Notes on a nanobody against an RNA 2',3'-cyclic phosphodiesterase

The target is RNA 2',3'-cyclic phosphodiesterase from Actinocorallia; the chain used here may be one domain of the full protein. The binder is a nanobody, a single antibody domain that usually meets its target through three loops, CDR1, CDR2 and CDR3. Residues in both chains are numbered sequentially, not by an antibody scheme.

Target sequence: MRLFAALIPPEEALDELAEALAPVRASWPGLRWLSRGLWHVTLAFYGELDEEALQRLLPGLEQAARGHALDLSLAGAGAFPRGSARSRVVWAGVEGELRALAELAEAAVAAGEAAGARQDPHRDYHAHLTVARSRVPRDLSRLTGHLSGFAGAPWTAGELHLVRSHHGTPRYESLERLPLGRPKAPRSEGPARTNAPRSE

Starting nanobody sequence: QVQLQESGGGLVQSGGSLRLSCAASRNSPILRFMGWYRQAPGNQRELVASIFLNGVIIYVDSVKGRFTISRDIAENTVYLQMNSLNPEDTAVYYCKGGVFVDDFWESYWGKGTQVTVSS

Predicted structure:
Amino acid sequence: MRLFAALIPPEEALDELAEALAPVRASWPGLRWLSRGLWHVTLAFYGELDEEALQRLLPGLEQAARGHALDLSLAGAGAFPRGSARSRVVWAGVEGELRALAELAEAAVAAGEAAGARQDPHRDYHAHLTVARSRVPRDLSRLTGHLSGFAGAPWTAGELHLVRSHHGTPRYESLERLPLGRPKAPRSEGPARTNAPRSE
Amino acid sequence: QVQLQESGGGLVQSGGSLRLSCAASRNSPILRFMGWYRQAPGNQRELVASIFLNGVIIYVDSVKGRFTISRDIAENTVYLQMNSLNPEDTAVYYCKGGVFVDDFWESYWGKGTQVTVSS
């Protein structure tokens, strides 16, 4: 089974994104625009796992999900590779509790590693929602510039999804929906809300 | 640049115990993630245990009940208490640390410490 862990924004947030994308999509019809049913924020990619590896994965994901629910919003856009005139991926940005989101993503990666999934041993996590791909490398900065003012309403990510990727229909199947746990008792230190949006 | 320094490796008889330590260099930010990985000859590096500042802990199944990960937040240090060691635990043990900086997760690796368990 080809598996990944993800957050799926609520329909209201996806409606806002679809509305923001509509004029841009009309202006760049040559890109491969992802259908709304494929929109997600990836936490970890596990690749091909068998049933035994899946059973080893689930306890680790349950541990990762013991973090708290995350307050997020969709905002802005960018391209991968970052800062390149030769990019292939267009994404919508994520704002809010980005430090906690990156920790959840790293915990989801660790759960996969504990299950025997092969992971890239050195990667930088950057939360995003892929909306389009280019068949050839191109300068996407004008496209992302049109989306720089997009700012969706805040929403709470309350569930981690374990998703199976298929070659056919449905393309994605949610195998597990793990509730993100309640916050632990507050410490005397204040929350760290130091994330700044990246416009690059 | 965060630098990680492992210590506490060595030779031990089967059934014995070791405690590994890993400290981040001075002036490092408080790491949000610290973890232990191991690599035996001819094998890929595997996770042993990980600990997050928010209290999340993940172990590989083969060490549950025998190994305990803990950390000293003020010293930016992670520990691995390894009990009931067997020859299959023989490997180079690596420390990994992670922090969130300017919207990106950054990870760092130590140079490793050898653990050898004789029968």

The structures are computed models, and every effect on binding described below comes from a calculated score of the interface, not from a laboratory measurement. Whether any of these designs really binds is unknown.

The site on the target is largely helical. Its centre runs from Leu98 to Ala114, where small alanines (102, 107, 110, 111, 114) alternate with acidic Glu103, Glu106 and Glu113, and with basic Arg99. Beside it lies a second helical patch containing Gly60, Gln63 and Ala64. Loops supply Arg82, Arg118 and the stretch from Pro121 to His126. In the starting model, CDR2 of the binder lay over the alanines, binder Lys96 formed a salt bridge with target Glu106, and the tip of CDR3 reached the loops. Each round below changed the running best, which at the outset was the starting design.

1. The first round made the double substitution Asp102Phe/Asp103Leu in CDR3. Binder Asp102 had no steady contact with the target, while Asp103 lay lightly against target Leu98, Tyr125 and His126. The modelled interface deteriorated badly, and the starting design remained the running best. The new Phe102 found no steady partner, Leu103 made only the same light contacts, and the binder shifted in its pose. These contacts do not explain so large a loss, nor can it be assigned to either substitution.

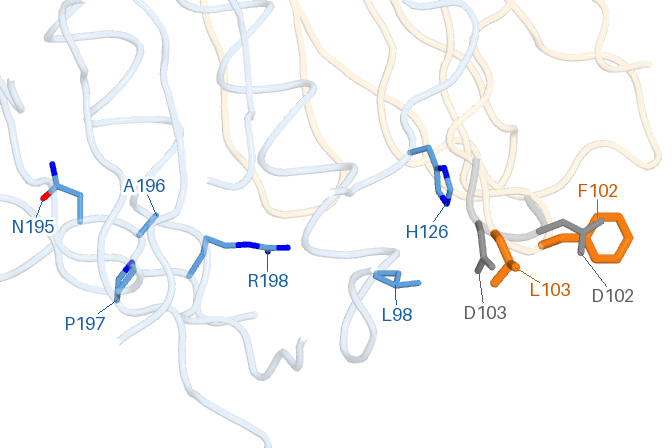
Close-up of Asp102Phe/Asp103Leu, with the old side chains in gray, the new ones in orange and target residues, including Leu98 and His126, in blue. Only one of the repeated predictions is pictured each time, with dashes for its possible hydrogen bonds; the text counts only contacts that most of the models share.

2. Next came Phe104Ile, also in CDR3. Binder Phe104 had packed against target Arg82 and His126. The variant was predicted to bind far worse, so it was set aside. Ile104 made only light contact with target Arg82 and Asp124, and nearby the backbone hydrogen bond between binder Trp105 and target Tyr125 disappeared. A likely reason is that isoleucine, smaller and not aromatic, could not replace the phenylalanine's packing in this setting.

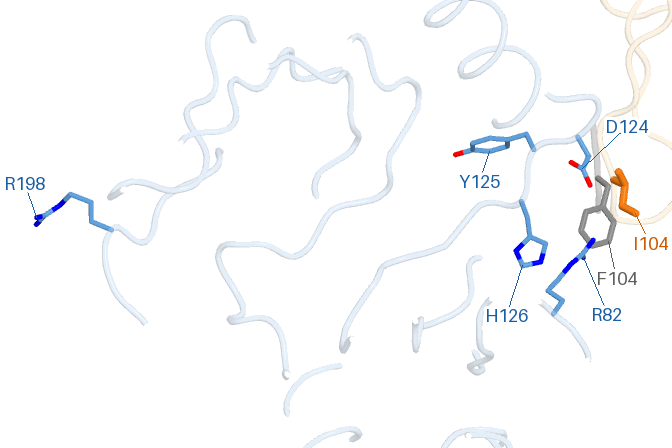
Close-up of Phe104Ile, with target Arg82, Asp124, Tyr125 and His126 drawn.

3. This round paired Ser50Tyr in CDR2 with Lys96Val at the base of CDR3. Binder Ser50 grazed target Ala110, and binder Lys96 held its salt bridge with target Glu106. The modelled interaction became much weaker, and the running best did not change. The model gave no reliable placement for the variant, so its new contacts cannot be read. Losing the lysine's positive charge beside a glutamate may have contributed, but the pair leaves the two effects tangled.

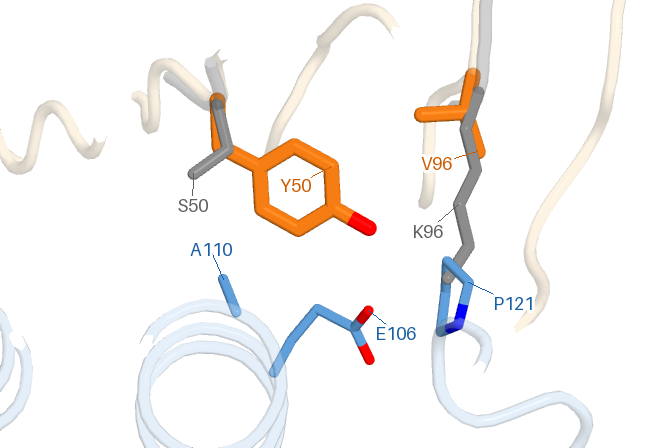
Close-up of Ser50Tyr/Lys96Val, with target Glu106, Ala110 and Pro121 drawn.

4. Lys96Leu/Phe104Tyr changed two CDR3 positions together. In the running best, Lys96 paired with target Glu106, and Phe104 packed on target Arg82 and His126. The modelled interface was far worse, and the double variant was not kept. Its position on the target was too uncertain to interpret. Leucine cannot form a salt bridge, which may be part of the cause, but the contribution of Tyr104 remains unknown.

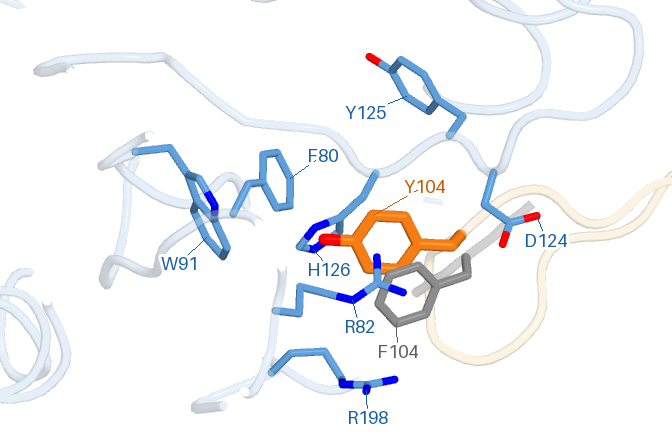
Close-up of Phe104Tyr laid onto the earlier design's pose, with target Arg82, Asp124, Tyr125 and His126 among the residues drawn.

5. Ile58Pro altered the end of CDR2, where binder Ile58 packed against target Ala107, Ala110 and Ala111. The variant was predicted to bind worse, and the starting design was retained. Pro58 only grazed target Gln63 and Ala110, and the binder's pose moved. The probable cause is lost nonpolar packing over the alanines.

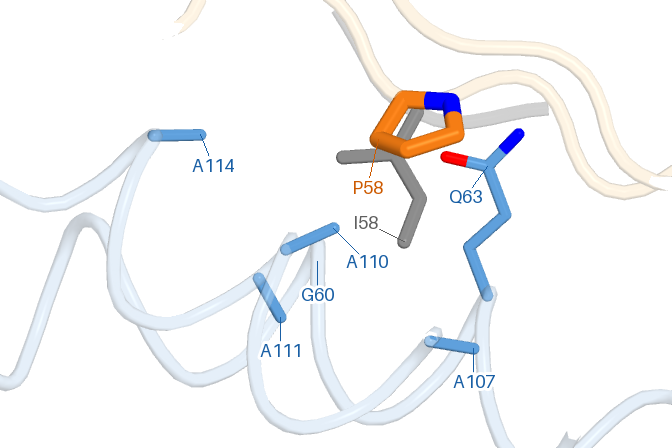
Close-up of Ile58Pro, with target Gln63, Ala107, Ala110 and Ala111 among the residues drawn.

6. Asn54Asp was a small change in CDR2, exchanging a neutral amide for a negatively charged acid of similar size. Binder Asn54 had touched target Gly67 and Glu103 lightly. The modelled interface became far worse, and the substitution was dropped. Asp54 kept no steady contact with the target. Repulsion between the new negative charge and target Glu103 is a reasonable inference.

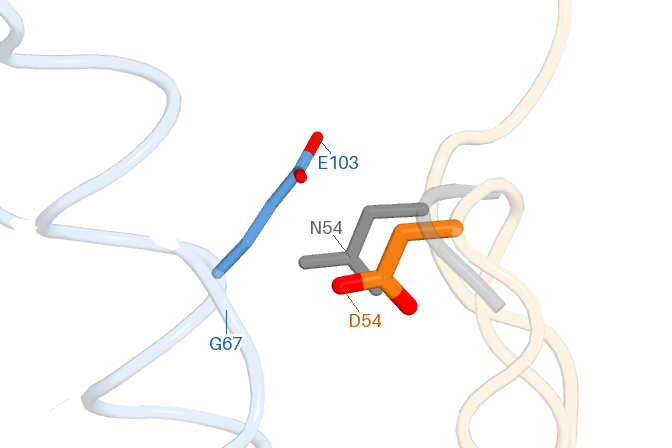
Close-up of Asn54Asp, with target Gly67 and Glu103 drawn.

7. Arg32Phe/Val56Glu joined a CDR1 substitution to one in CDR2. Binder Arg32 formed a salt bridge with target Glu103 and packed on it, but also packed on target Arg99, a residue of like charge. Binder Val56 lay lightly against target Gln63, Ala64 and Ala107. The pair was predicted to bind far worse, leaving the running best as it was. No dependable pose emerged, so the contacts offer no explanation, and the damage cannot be divided between the two positions.

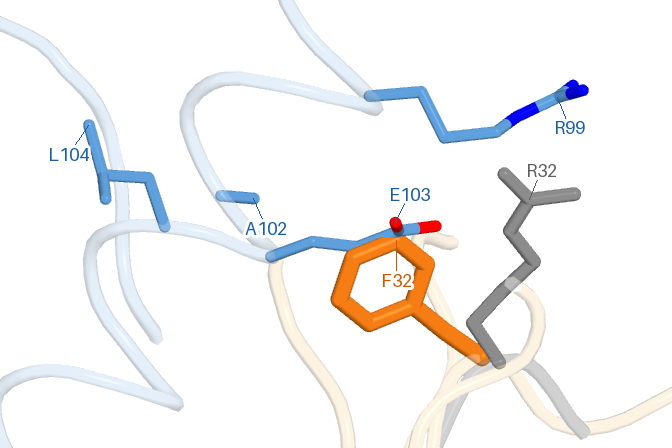
Close-up of Arg32Phe laid onto the earlier design's pose, with target Arg99, Ala102, Glu103 and Leu104 drawn.

8. Gly55Tyr placed a large aromatic side chain in CDR2 where glycine had none and had made no steady contact. The modelled interaction weakened greatly, and Gly55 was kept. Tyr55 lightly touched target Gln63 and Glu103, and the pose shifted. Some contacts were even gained: binder Val56 packed on target Gln63, the backbone of binder Asp103 hydrogen-bonded to target His126, and the side chain of binder Trp109 hydrogen-bonded to the backbone of target Pro121. Those gains did not rescue the score; the tyrosine's size may have forced the shift.

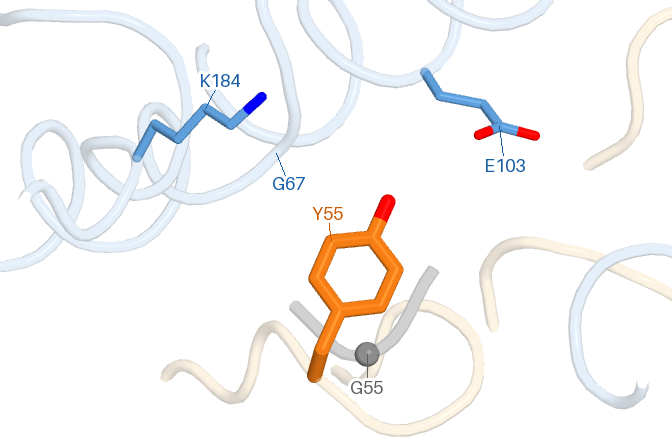
Close-up of Gly55Tyr, with target Gly67, Glu103 and Lys184 drawn.

9. Ser50Tyr was then tried by itself. The small serine in CDR2 had only grazed target Ala110. The modelled interface was much worse, and serine stayed. Tyr50 did pack on target Glu106 and Ala110 and hydrogen-bonded to Glu106, but the pose moved, and binder Trp105 lost its hydrogen bonds to target Glu106 and Tyr125 along with its packing on Tyr125. The likely reason is size: the bulky ring won contacts of its own while displacing those of CDR3.

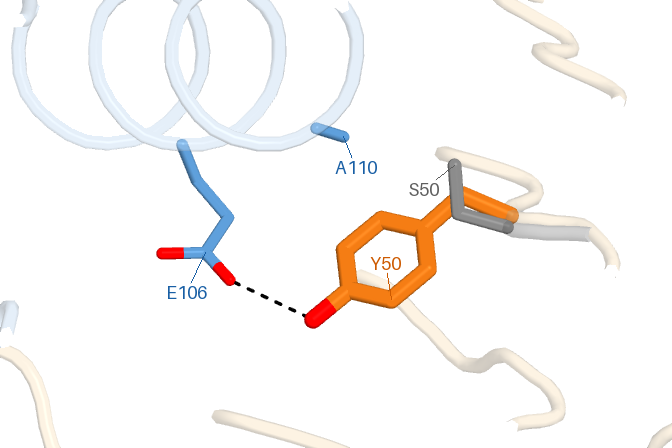
Close-up of Ser50Tyr, with target Glu106 and Ala110 drawn.

10. Asp103Pro returned to the CDR3 position that lightly touched target Leu98, Tyr125 and His126. The modelled interface improved, and the variant became the running best. Pro103 packed on target His126, while binder Val56, in CDR2, now packed on target Gln63 and Ala64. A plausible reason is that nonpolar proline suits close packing on the histidine better than charged aspartate.

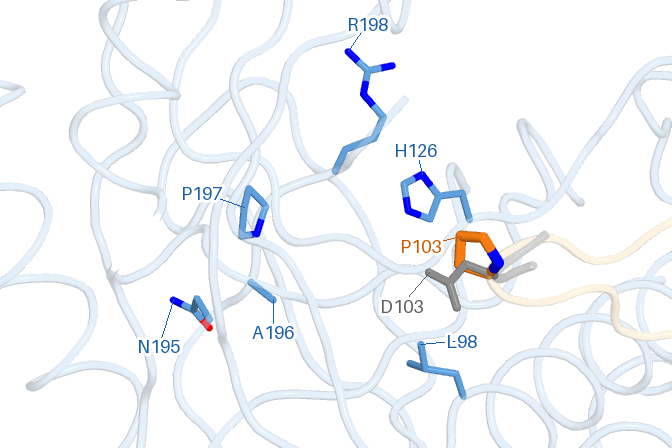
Close-up of Asp103Pro, with target Leu98, His126 and Pro197 among the residues drawn.

11. Phe52His/Lys96Arg was built on the design carrying Pro103. Binder Phe52, in CDR2, packed on target Glu106 and Ala107, and binder Lys96 formed its salt bridge with the same glutamate. The result was predicted to bind far worse, so Pro103 alone was carried forward. The model could not place the variant with confidence. Arginine preserves the positive charge at position 96, so loss of charge there cannot be the explanation, and the separate effects remain unknown.

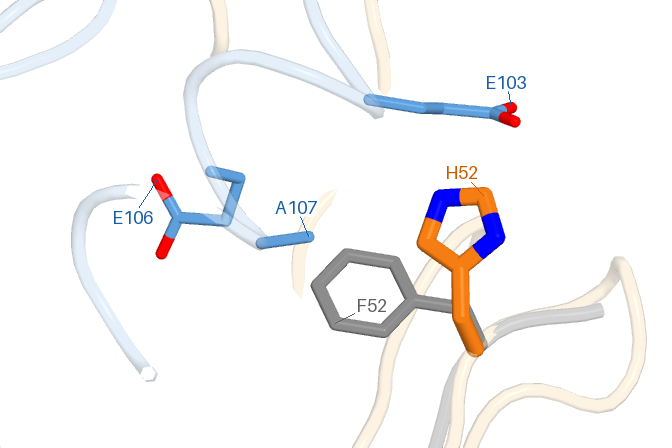
Close-up of Phe52His laid onto the earlier design's pose, with target Glu103, Glu106 and Ala107 drawn.

12. Phe104Ile/Trp105Thr changed two neighbours in CDR3. In the running best, Phe104 packed on target Arg82, Asp124 and His126. Trp105 packed on target Ala102, Glu103, Glu106 and Tyr125, hydrogen-bonded to Glu106, and shared a backbone hydrogen bond with Tyr125. The pair was predicted to bind better and was carried forward. Ile104 kept all three packing partners, and Thr105 kept the backbone bond but lost the tryptophan's other contacts. In CDR2, binder Phe52 gained packing on target Glu103, the backbone of binder Asn54 hydrogen-bonded to Glu103, and Ile58 packed on target Ala107, although Val56 lost its packing on Ala64. The smaller side chains may have let CDR2 settle closer, but the two substitutions were not separated.

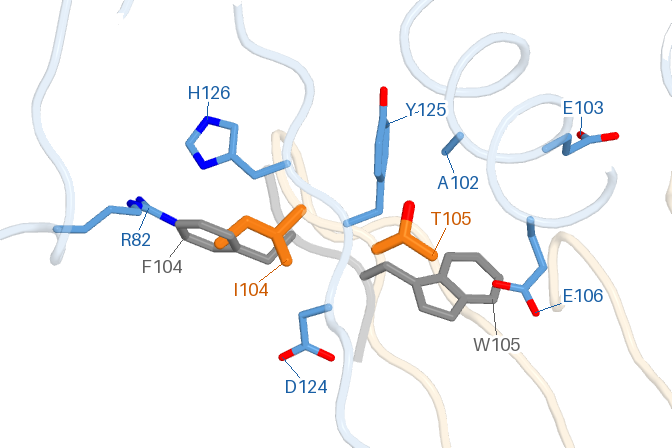
Close-up of Phe104Ile/Trp105Thr, with target Arg82, Glu103, Glu106, Asp124, Tyr125 and His126 among the residues drawn.

13. Phe52Val trimmed a large aromatic residue in CDR2 that packed on target Glu103, Glu106 and Ala107. The modelled interaction grew stronger, and Val52 joined the running best. The valine still packed on target Glu103 and Ala107 but gave up Glu106, while the backbone of binder Ser107, in CDR3, gained a hydrogen bond to target Asp124. A smaller nonpolar side chain was probably enough beside the alanine.

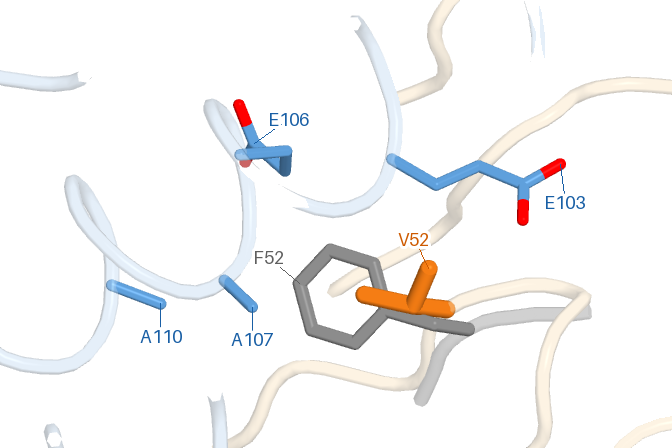
Close-up of Phe52Val, with target Glu103, Glu106, Ala107 and Ala110 drawn.

14. Ile58Gln put a polar side chain at the end of CDR2, where binder Ile58 now packed on target Gln63 and Ala110. The modelled interface was essentially unchanged, and isoleucine was retained. The side chain of Gln58 hydrogen-bonded to the backbone of target Gly60 and Ala107 and packed on Gly60, Ala110 and Ala111. The new polar contacts probably offset the loss of a purely nonpolar side chain.

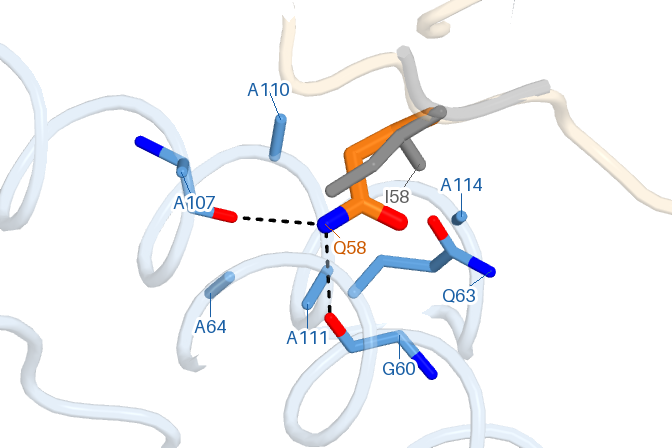
Close-up of Ile58Gln, with target Gly60, Gln63, Ala107, Ala110 and Ala111 among the residues drawn.

15. Arg32Leu removed the CDR1 arginine that packed on target Arg99 and Glu103, paired with the glutamate, and sat near the like charge of Arg99. Predicted binding stayed about level, so Arg32 was kept. Leu32 packed on target Arg99, Ala102 and Glu103. Elsewhere contacts were traded: binder Lys96 lost its salt bridge with target Glu106, for example, while binder Phe100 gained packing on target Ala102. Leucine's nonpolar packing, and relief from the nearby like charge, may have balanced the lost salt bridge.

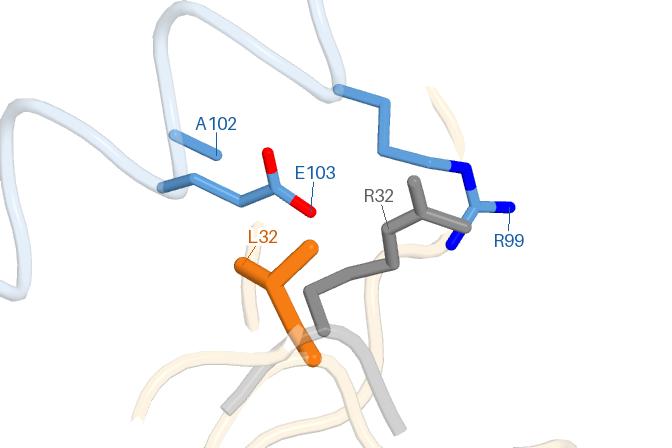
Close-up of Arg32Leu, with target Arg99, Ala102 and Glu103 drawn.

16. Phe33Gln replaced an aromatic CDR1 residue that packed on target Glu106 with a polar one. The variant was predicted to bind worse, and Phe33 remained. Gln33 still packed on Glu106, but contacts elsewhere vanished: the backbone hydrogen bonds from binder Asn54 to target Glu103 and from binder Ser107 to target Asp124, and the packing of binder Thr105 on target Ala102. The aromatic bulk of Phe33 may help to support its neighbours.

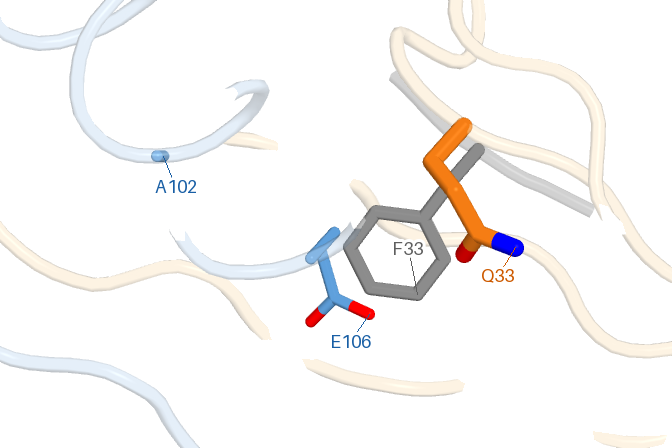
Close-up of Phe33Gln, with target Ala102 and Glu106 drawn.

17. Leu53Ile/Phe100Arg combined a CDR2 substitution with one in CDR3. Binder Leu53 lightly touched target Glu103, and binder Phe100 packed on target Leu98 and Arg99. The modelled interface deteriorated sharply, and the pair was rejected. No trustworthy pose was available. Arginine at position 100 would bring positive charge near target Arg99, a likely source of repulsion, though the part played by Ile53 was not isolated.

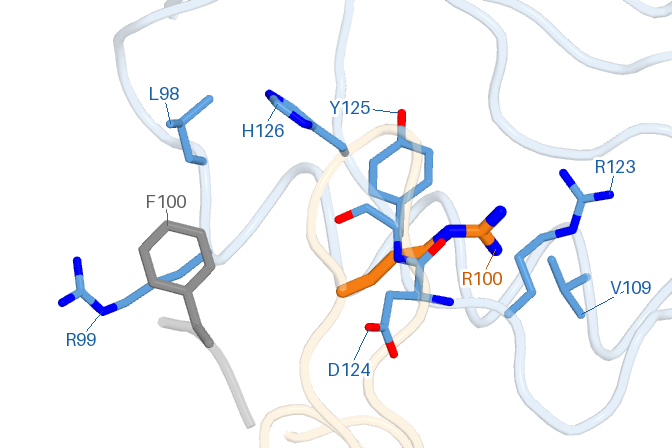
Close-up of Phe100Arg laid onto the earlier design's pose, with target Leu98, Arg99, Asp124 and His126 among the residues drawn.

The best design overall was the one from round 13. It differs from the start by Phe52Val, Asp103Pro, Phe104Ile and Trp105Thr, and is predicted to bind far better than the starting nanobody.

Final nanobody sequence: QVQLQESGGGLVQSGGSLRLSCAASRNSPILRFMGWYRQAPGNQRELVASIVLNGVIIYVDSVKGRFTISRDIAENTVYLQMNSLNPEDTAVYYCKGGVFVDPITESYWGKGTQVTVSS

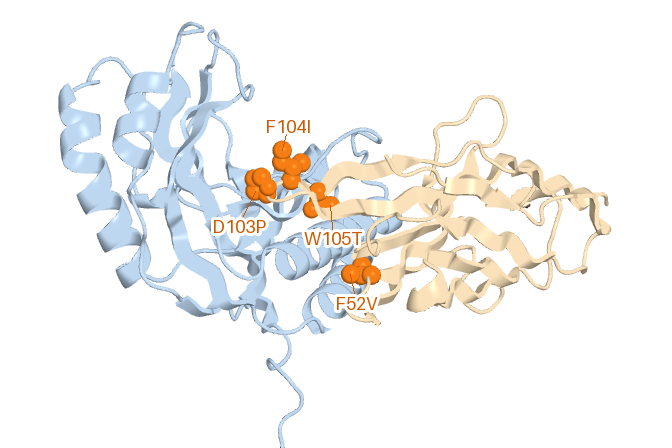
The whole final complex, with the target in pale blue, the binder in pale orange and the side chains that differ from the start as orange spheres.

What this target wants from a binder, as far as the predictions show, is a compact CDR2 over the helical alanines and a CDR3 that reaches the loop from Pro121 to His126. In CDR2, they favor small Ser50 and Gly55, since tyrosine at either position was much worse when tested alone. They favor valine over phenylalanine at position 52 and neutral asparagine over aspartate at position 54, close to target Glu103. Position 58 accepts isoleucine or glutamine, both able to pack on the helices, but not proline.

In CDR1, the predictions favor aromatic Phe33 over glutamine, while position 32 tolerates arginine or leucine. In CDR3, they favor proline at position 103, packed on target His126. Isoleucine at 104 and threonine at 105 did well as a pair, but isoleucine alone did badly in the starting design, so its value seems to depend on its surroundings. Phe100 offers nonpolar packing on target Leu98 and Arg99; arginine there is doubtful, though it was tested only alongside another change.

Lys96 suits the acidic Glu106 on paper, and every design that replaced it scored far worse. Yet each also carried a second substitution, and the salt bridge vanished in round 15 with little effect, so its importance remains open. In the framework, Tyr37 and Leu47 contact target Glu113 and its neighbours, but neither was tested. The safest course the predictions favor is to avoid bulk at positions 50 and 55 and added negative charge at 54, and to judge each CDR3 change in the context of its neighbours.